Scientist: The target is PrtN, a pyocin activator protein from Halomonadaceae. Its site combines helices, strands and loops, with nonpolar side chains flanked by charged ones.

Target sequence: MPDAAQPMPPWGDDVAEPDTSTVALLYQRFGDVLVDLDSIRRAYFRNLSPDRFRRALREQRIPLPIVRLDRSAKAQPFISIYHMAALIEARQIDSLADAPPHIADRMRQATPITAFPPAAAGE

Starting minibinder: SRRERRRIRRQIRQAQRNYARDAAYIRRKIEQLERQGAEDPSIQGQIDAYQEVLELARSYHEGVLARLRAALAAA

The two are predicted to dock like this:
Amino acid sequence: MPDAAQPMPPWGDDVAEPDTSTVALLYQRFGDVLVDLDSIRRAYFRNLSPDRFRRALREQRIPLPIVRLDRSAKAQPFISIYHMAALIEARQIDSLADAPPHIADRMRQATPITAFPPAAAGE
Amino acid sequence: SRRERRRIRRQIRQAQRNYARDAAYIRRKIEQLERQGAEDPSIQGQIDAYQEVLELARSYHEGVLARLRAALAAA
Repeated sequence: MPDAAQPMPPWGDDVAEPDTSTVALLYQRFGDVLVDLDSIRRAYFRNLSPDRFRRALREQRIPLPIVRLDRSAKAQPFISIYHMAALIEARQIDSLADAPPHIADRMRQATPITAFPPAAAGE
Repeated sequence: SRRERRRIRRQIRQAQRNYARDAAYIRRKIEQLERQGAEDPSIQGQIDAYQEVLELARSYHEGVLARLRAALAAA
């Protein structure tokens, strides 16, 4: 399907200051709220081969649920930027312990107060 | 502190605006797909996936808001 014929709506265009939320940055990088597995792998898990990345997702070693564009097990798998944002934010909180204080402050301001809600169990 | 509580309240309002923006974008995407022809099984599958993402956006932003509100209460 040719993507060039369908313009993407502007994201956050009426905000007085730039939206630096993790979701906004992910949207800016990938251009959609659903991102194919290889794009995520190349951006954030480059050390894993495509087969090893898929296995890690299947075995839940990387806690990113998969979305498919139909209910078939053979449908192309995608990852939502909301799940990816939650993972990034959880990892950034873990990294704050090692950062210099002024860097940690910037990281906190750029990252929402965090992570997957336990009750959401979107596991 | 009073300054910290004001900061958290601003973050709550921003999170609410971010959810509204995300939801509007995703609903617009669904509307575009519906105009292409929902009778096509491939298009219907895409609509279903974006409806799932709309629920993910809601769940994500509810989590963010819950944590900010807890932080506000503790400040």

Colleague: Every structure and binding outcome here is computed, and nothing is measured. The binder lays two helices across the target's Val33, Leu34 and Tyr82. Each round is compared with the baseline, the best design so far.

Scientist: The first round changes binder Asp22 to Gln and Arg67 to Ala. Asp22, in helix 1, rests against and hydrogen-bonds to target Tyr82. Arg67, in helix 2, bonds to the target backbone at Thr114 and Phe116. Harmful or helpful?

Colleague: Harmful, the prediction says. The binder shifts, Gln22 keeps the hydrogen bond without the packing, and Ala67 has no lasting partner. Either loss could be responsible.

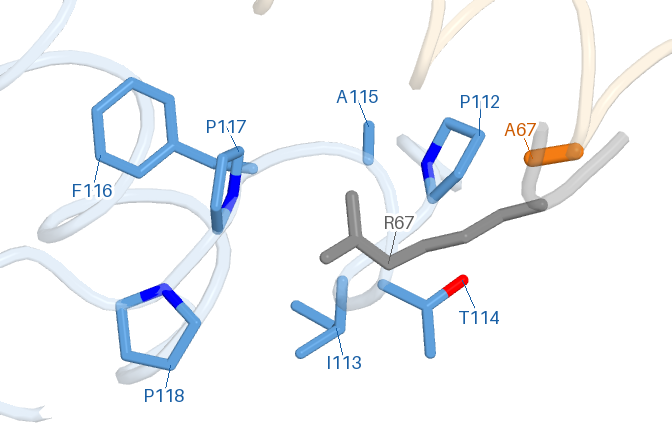
Arg67 to Ala near target Thr114, Phe116 and Pro117, with the old side chain gray, the new one orange and target residues blue. Here and below, any dashes link polar atoms that lie close in one sampled model; the text goes by what most predictions agree on, which may be fewer bonds.

Scientist: Next, in helix 2, Gly45 to Ile and Ala57 to Ile. Gly45 grazes target Leu69, and Ala57 sits against target Tyr82. True or false: these would boost affinity.

Colleague: False; predicted affinity falls sharply, and no reliable binding arrangement emerges. Branched side chains may not fit where such small residues approach the target.

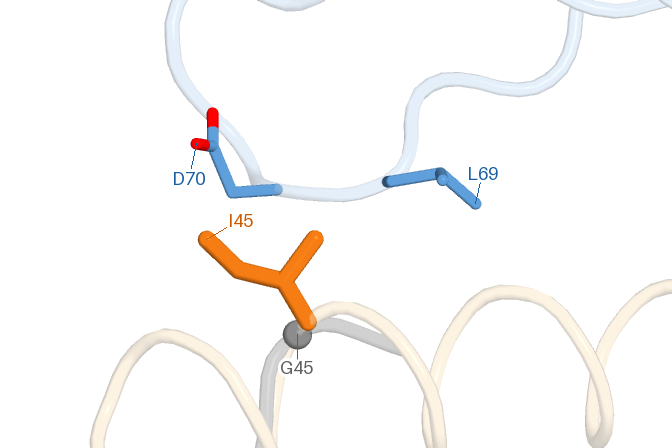
Gly45 to Ile, overlaid on the baseline pose, with target Leu69 and Asp70.

Scientist: What happens with Ile26 to Trp, Leu56 to Phe and Val64 to Phe? Ile26 touches target Val33, Leu56 meets target Tyr82 and His83, and Val64 has no regular partner.

Colleague: Predicted binding deteriorates greatly. The binder's placement is uncertain, so crowding by the added rings is only a guess.

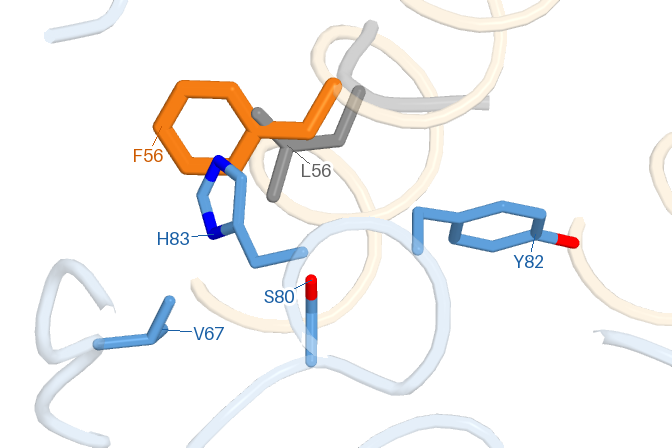
Leu56 to Phe, overlaid on the baseline pose, with target Val67, Ser80, Tyr82 and His83.

Scientist: Now Tyr25 to Val, Gly45 to Trp and Tyr60 to Ile. Tyr25 touches target Tyr27 and Val33 and bonds to Asp32. Gly45 borders target Leu69, while Tyr60 lies against target Val23, Tyr82 and Ala85 and bonds to Glu89. What's the binding outcome?

Colleague: A large predicted reduction, with no dependable pose. Valine and isoleucine lack tyrosine's broad ring and hydrogen-bonding hydroxyl, which may matter, as may the bulk at 45.

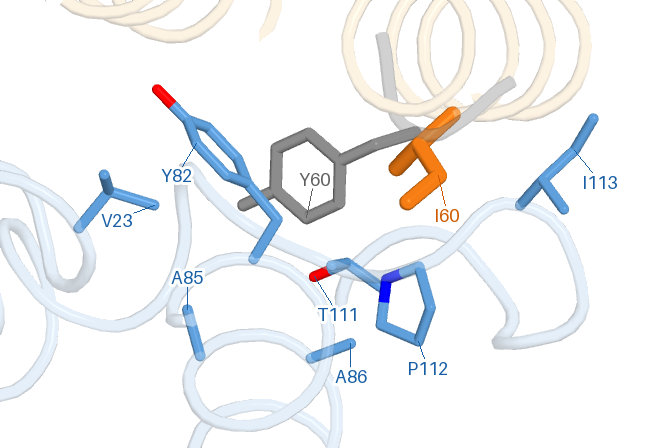
Tyr60 to Ile, with target Val23, Tyr82, Ala85 and Ala86.

Scientist: Take Arg21 to Ile, Glu52 to Phe and Tyr60 to His. Arg21 forms a salt bridge with target Asp19, Glu52 brushes target Val67, and Tyr60 bonds to target Glu89. These would impair recognition. True?

Colleague: True, modelled recognition is badly impaired, and the binder finds no clear seat. Isoleucine cannot form a salt bridge, and histidine may fall short of tyrosine's partners.

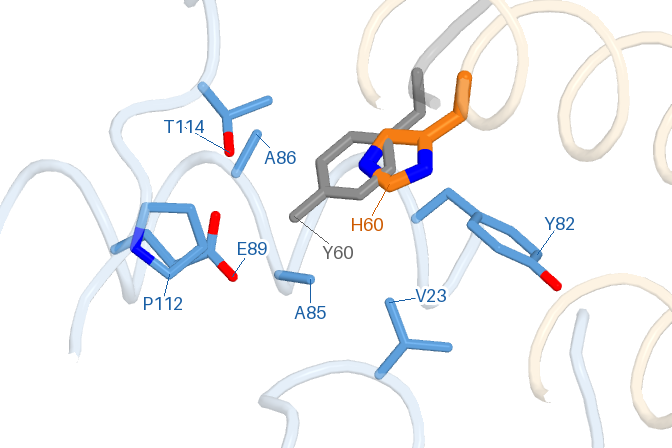
Tyr60 to His, with target Val23, Tyr82 and Glu89.

Scientist: Gly45 to Phe comes with Val53 to Ala. Gly45 skims target Leu69, and Val53 nestles among target Val33, Leu34 and Tyr82. Is the pair harmful or helpful?

Colleague: Very harmful, by the prediction, which offers no trustworthy pose. Alanine could leave a hollow in the nonpolar patch, while phenylalanine could crowd the target's loop.

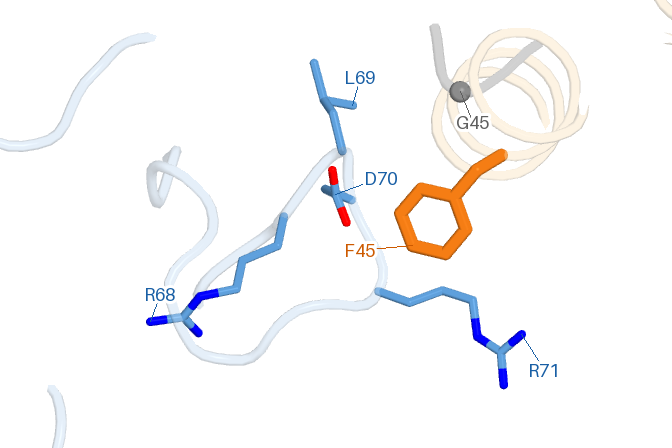
Gly45 to Phe, with target Arg68, Leu69, Asp70 and Arg71.

Scientist: Then Tyr25 to Gly and His61 to Tyr. Tyr25 engages target Tyr27, Asp32 and Val33, and His61 just reaches target Tyr82. True or false: affinity would rise.

Colleague: True, predicted affinity rises greatly, and this becomes the baseline. Gly25 makes no lasting contact, and Tyr61 only brushes target Val23 and Tyr82. The binder moves, and its Arg67 loses its bonds to the target backbone. These contacts don't explain the gain, and neither mutation can take sole credit.

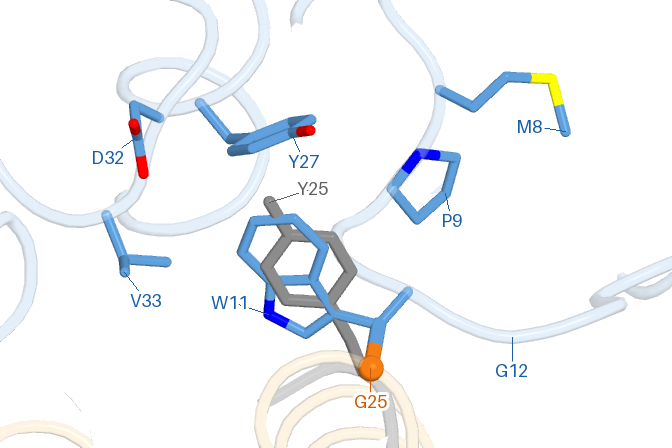
Tyr25 to Gly, with target Trp11, Tyr27, Asp32 and Val33.

Scientist: On that baseline, what happens with Ile26 to Val and Ala49 to Asn? Ile26 now leans on target Tyr82, and Ala49 on target Leu69.

Colleague: Binding is expected to deteriorate severely, and the pose is unresolved. Valine shortens one nonpolar contact and asparagine brings a polar amide to the other, so either might be costly.

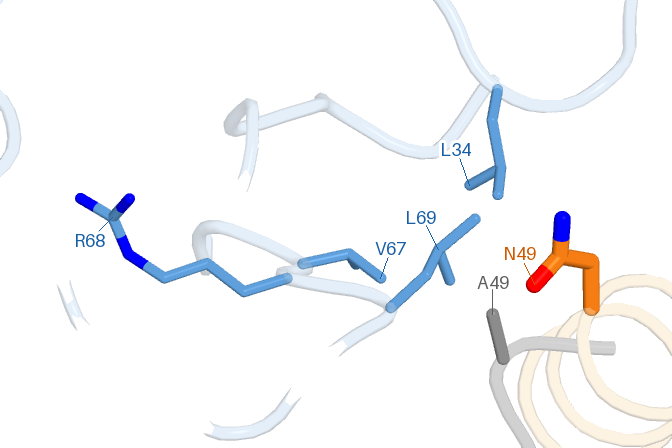
Ala49 to Asn, with target Leu34, Val67, Arg68 and Leu69.

Scientist: What's the outcome of Val53 to Ser and Ala57 to Trp? Both original residues touch target Tyr82, one helical turn apart.

Colleague: A steep reduction in predicted binding, without a credible placement. Serine probably suits the oily patch poorly, and tryptophan may overfill alanine's space.

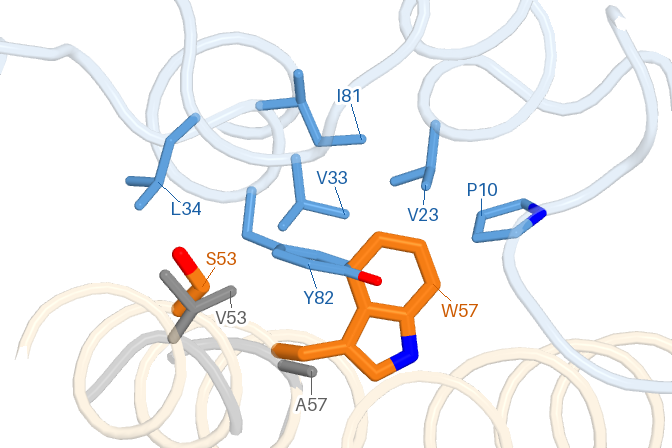
Val53 to Ser and Ala57 to Trp, overlaid on the baseline pose, with target Val33, Leu34 and Tyr82.

Scientist: Consider Gln32 to Tyr and Tyr60 to His. Binder Gln32 has no steady partner, while Tyr60 contacts target Val23, Tyr82, Ala85, Ala86 and Glu89. Recognition would suffer. True?

Colleague: True, and heavily, in the prediction. Tyr32 stays unengaged, while His60 keeps only target Val23 and Tyr82, losing the Glu89 hydrogen bond. The binder shifts, and its Asp22 and Glu52 lose packing too. That points to position 60, without isolating it.

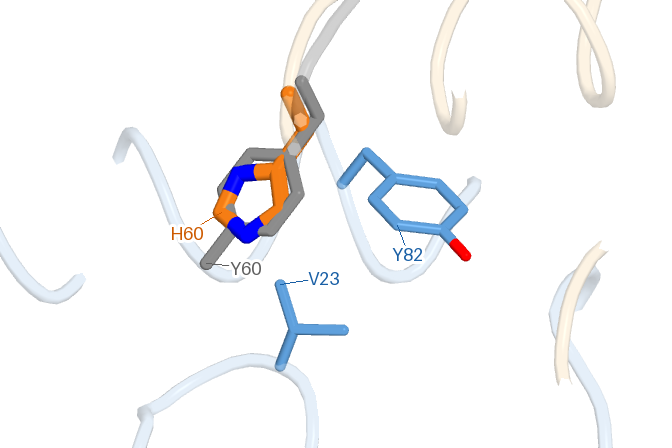
Tyr60 to His, with the old binder overlaid on the new pose beside target Val23 and Tyr82.

Scientist: Next are Ala24 to Val, Tyr60 to Ala and Leu68 to Tyr. Only Tyr60 consistently touches the target, along its helices. Harmful or helpful?

Colleague: Strongly harmful, as modelled, leaving no convincing pose. Removing the ring and hydroxyl at 60 is the likeliest cause, though the other mutations may contribute.

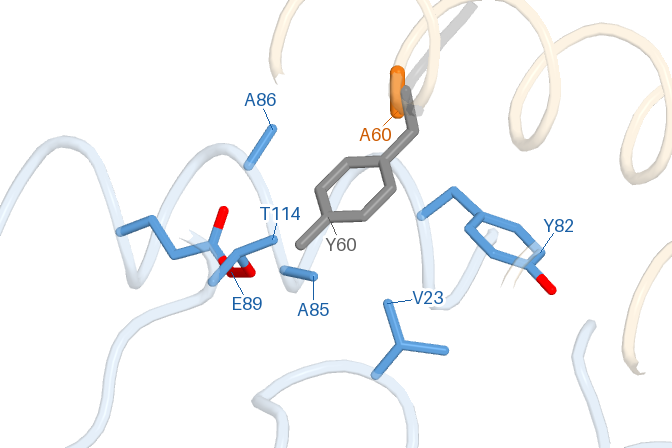
Tyr60 to Ala, overlaid on the baseline pose, with target Val23, Tyr82 and Glu89.

Scientist: Now Arg21 to Leu, Gly25 to Met and Val53 to Leu. Arg21 pairs with target Asp19, Gly25 is free, and Val53 meets target Val33, Leu34 and Tyr82. True or false: affinity would increase.

Colleague: False; computed affinity drops a long way, and the new contacts are uncertain. Leucine at 21 removes the charge, and at 53 it may be a poor shape despite being nonpolar.

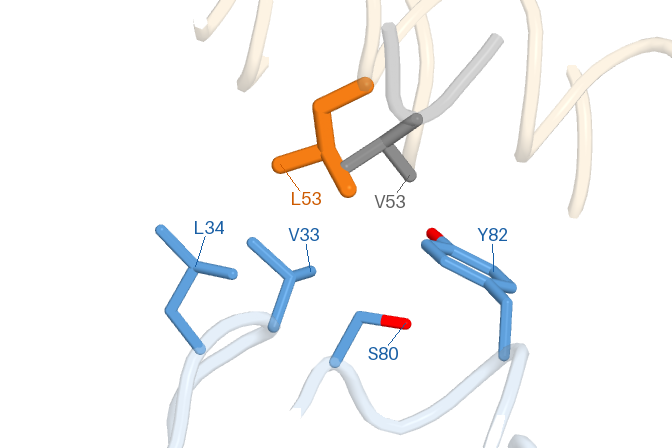
Val53 to Leu, with target Val33, Leu34, Ser80 and Tyr82.

Scientist: What happens when the binder carries Gln11 to Val, Asp22 to Tyr and Val64 to Asn? Of these, only Asp22 has a steady partner, target Tyr82.

Colleague: Predicted binding becomes far worse, with no settled arrangement. A bulky ring may be unable to reproduce aspartate's close hydrogen bond.

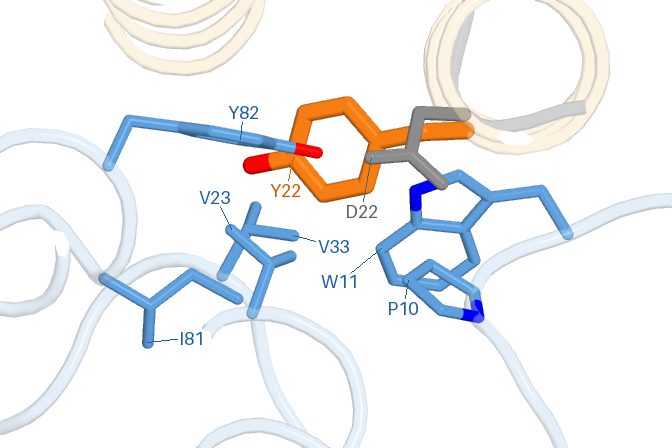
Asp22 to Tyr, overlaid on the baseline pose, with target Trp11, Val23 and Tyr82.

Scientist: And the outcome of Gln11 to Asn, Arg21 to Lys and Ala57 to Arg? Gln11 is unengaged, Arg21 bridges to target Asp19, and Ala57 abuts target Tyr82.

Colleague: A large predicted reduction, and the binder cannot be placed reliably. Two mutations are conservative, so I suspect the long, charged arginine at 57.

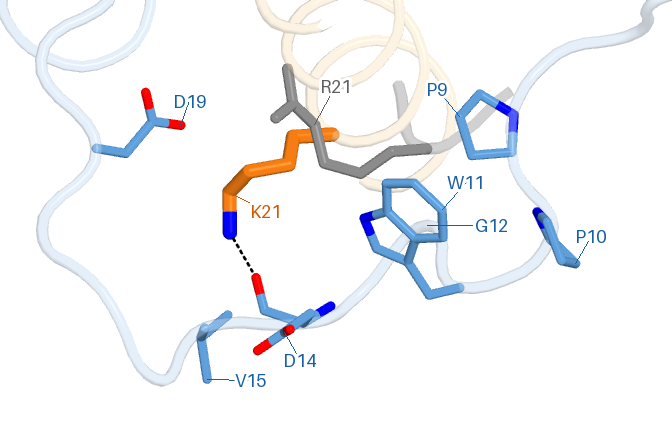
Arg21 to Lys, with target Pro10, Trp11 and Asp19.

Scientist: Take Arg7 to Lys, Glu52 to Val and Arg67 to Tyr. Arg7 has no stable contact. In this baseline, Glu52 rests on target Val67 and Arg67 forms a salt bridge with target Glu89. Recognition would be impaired. True?

Colleague: True, predicted recognition is much weaker. The pose changes, Lys7 and Val52 hold nothing, and Tyr67 lies against target Pro101 and Asp105. That packing apparently fails to replace the lost salt bridge and Val67 contact.

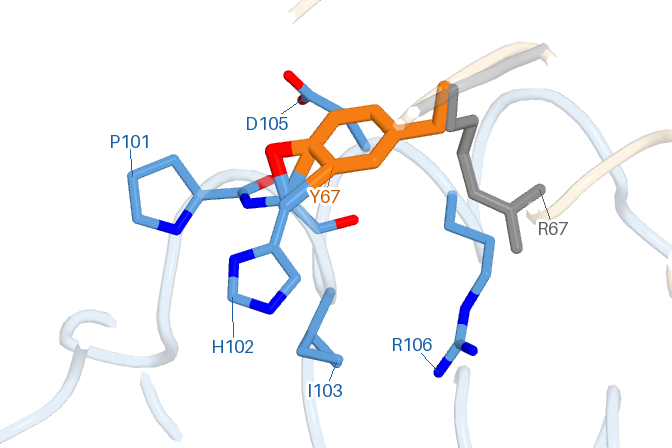
Arg67 to Tyr, with the old binder overlaid on the new pose beside target Pro101 and Asp105.

Scientist: Are Val53 to Met and Ala57 to Tyr harmful or helpful? Both positions face target Tyr82, and Val53 also meets target Val33 and Leu34.

Colleague: Very harmful, according to the prediction, with no well-defined pose. Larger side chains here may hold helix 2 away from the target.

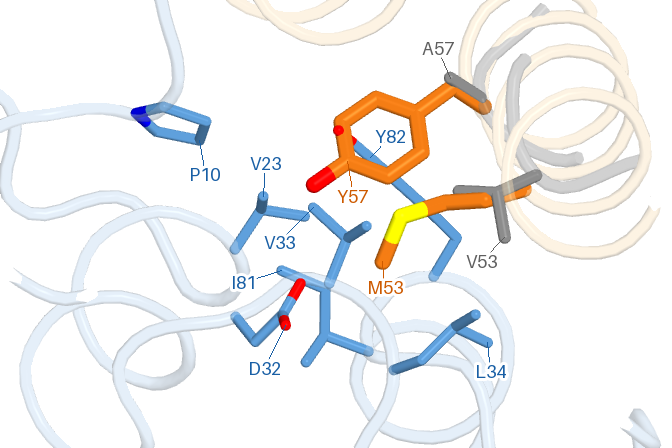
Val53 to Met and Ala57 to Tyr, overlaid on the baseline pose, with target Val33, Leu34 and Tyr82.

Scientist: Next, Gly25 to Trp, Asp48 to Glu and Leu56 to Ala. Gly25 and Asp48 lack steady partners, and Leu56 touches target His83. True or false: these would boost affinity.

Colleague: True, predicted affinity goes up, and all three join the baseline. In a shifted pose, Trp25 lies against target Pro9, Pro10 and Val33, Glu48 forms a salt bridge with target Arg71, and Ala56 still meets His83. Binder Asp22 gains target Trp11 and Tyr61 settles against target Tyr82, though binder Tyr50 loses a hydrogen bond and Glu52 its packing. Glutamate's longer reach and tryptophan's fit against proline rings are plausible contributors, but neither is isolated.

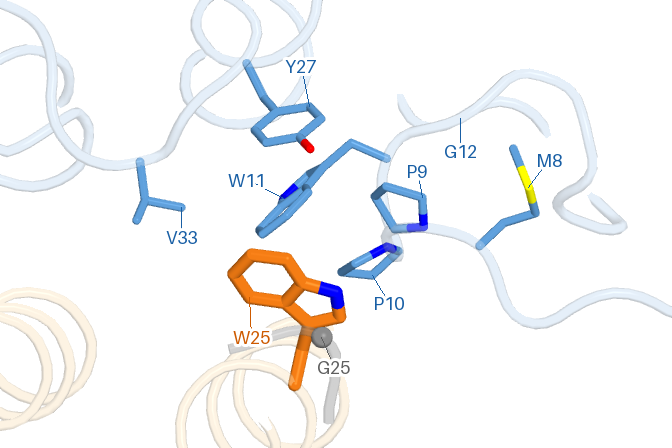
Gly25 to Trp, with target Pro9, Pro10, Trp11 and Val33.

Scientist: What happens with Trp25 to Gly and Ser42 to Asp? Trp25 covers those target prolines and Val33, while Ser42 grazes target Leu69.

Colleague: Predicted binding stays about level, so the baseline stands. The binder shifts, Gly25 loses the ring's contacts, and Asp42 sits near the like-charged target Asp70. Binder Tyr50 gains contact with target Leu34, which might compensate. The tryptophan seems dispensable here.

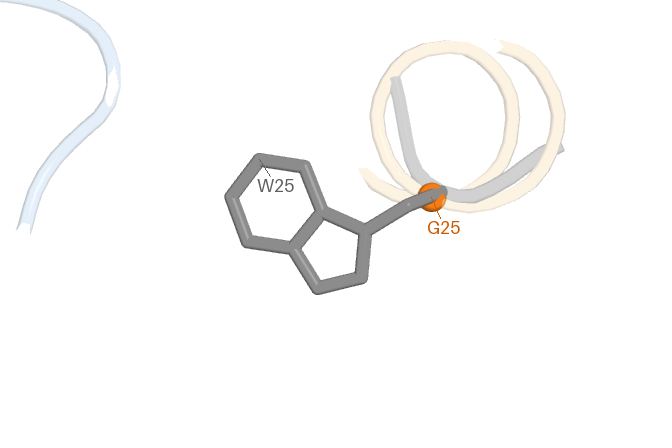
Trp25 to Gly, with the old binder overlaid on the new pose and no target residue close enough to draw.

Scientist: What's the outcome of Arg21 to Met, Glu52 to Asp and Arg67 to His? Arg21 now engages target Pro10 and Trp11 as well as Asp19. Glu52 skims target Ile66 and Val67, and Arg67 pairs with target Glu89.

Colleague: A reduction in predicted binding. Met21 keeps only packing against Pro10, Asp52 brushes Val67, and His67 has no lasting contact. Losing both salt bridges is the likely reason.

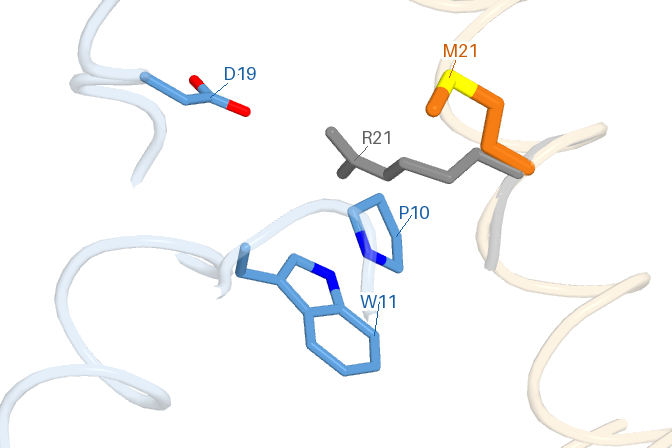
Arg21 to Met, with target Pro10, Trp11 and Asp19.

Scientist: Which design comes out best overall?

Colleague: The one carrying Tyr25 to Trp, Asp48 to Glu, Leu56 to Ala and His61 to Tyr relative to the start. It is predicted to bind far better, with a confidently modelled interface.

Its sequence: SRRERRRIRRQIRQAQRNYARDAAWIRRKIEQLERQGAEDPSIQGQIEAYQEVLEAARSYYEGVLARLRAALAAA

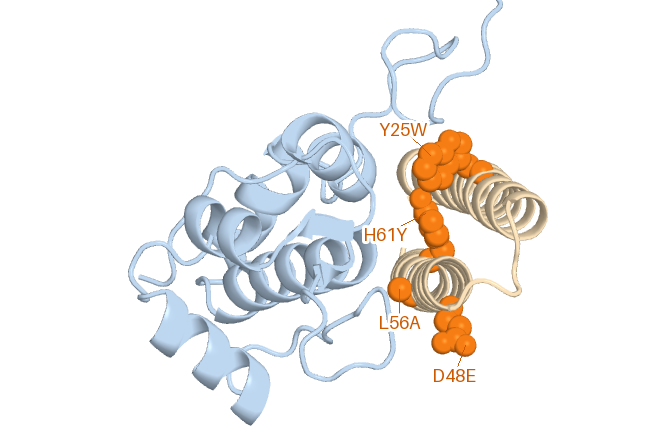
The whole final complex, with the target pale blue, the binder pale orange and side chains that differ from the start as orange spheres.

Scientist: So what does this target want from a binder?

Colleague: The predictions favor a close fit around target Tyr82. On the binder, that means a compact nonpolar Val53, a small Ala57, a hydrogen-bonding Asp22, and packing from Ile26 and Tyr61. Tyr60 supplies a ring against the target's helices and a hydrogen bond to Glu89, while Ala49 sits against target Leu69. Around this core they favor complementary charges, with binder Arg21, Glu48 and Arg67 facing target Asp19, Arg71 and Glu89, respectively. Binder position 25 can be glycine or tryptophan, and alanine suffices at 56.

They disfavor designs that add bulk at 45 or 57, resize Val53 or make it polar, replace Asp22 or Tyr60, or give up the arginine salt bridges. Because the mutations come in groups, each of these preferences is an inference from recurring patterns.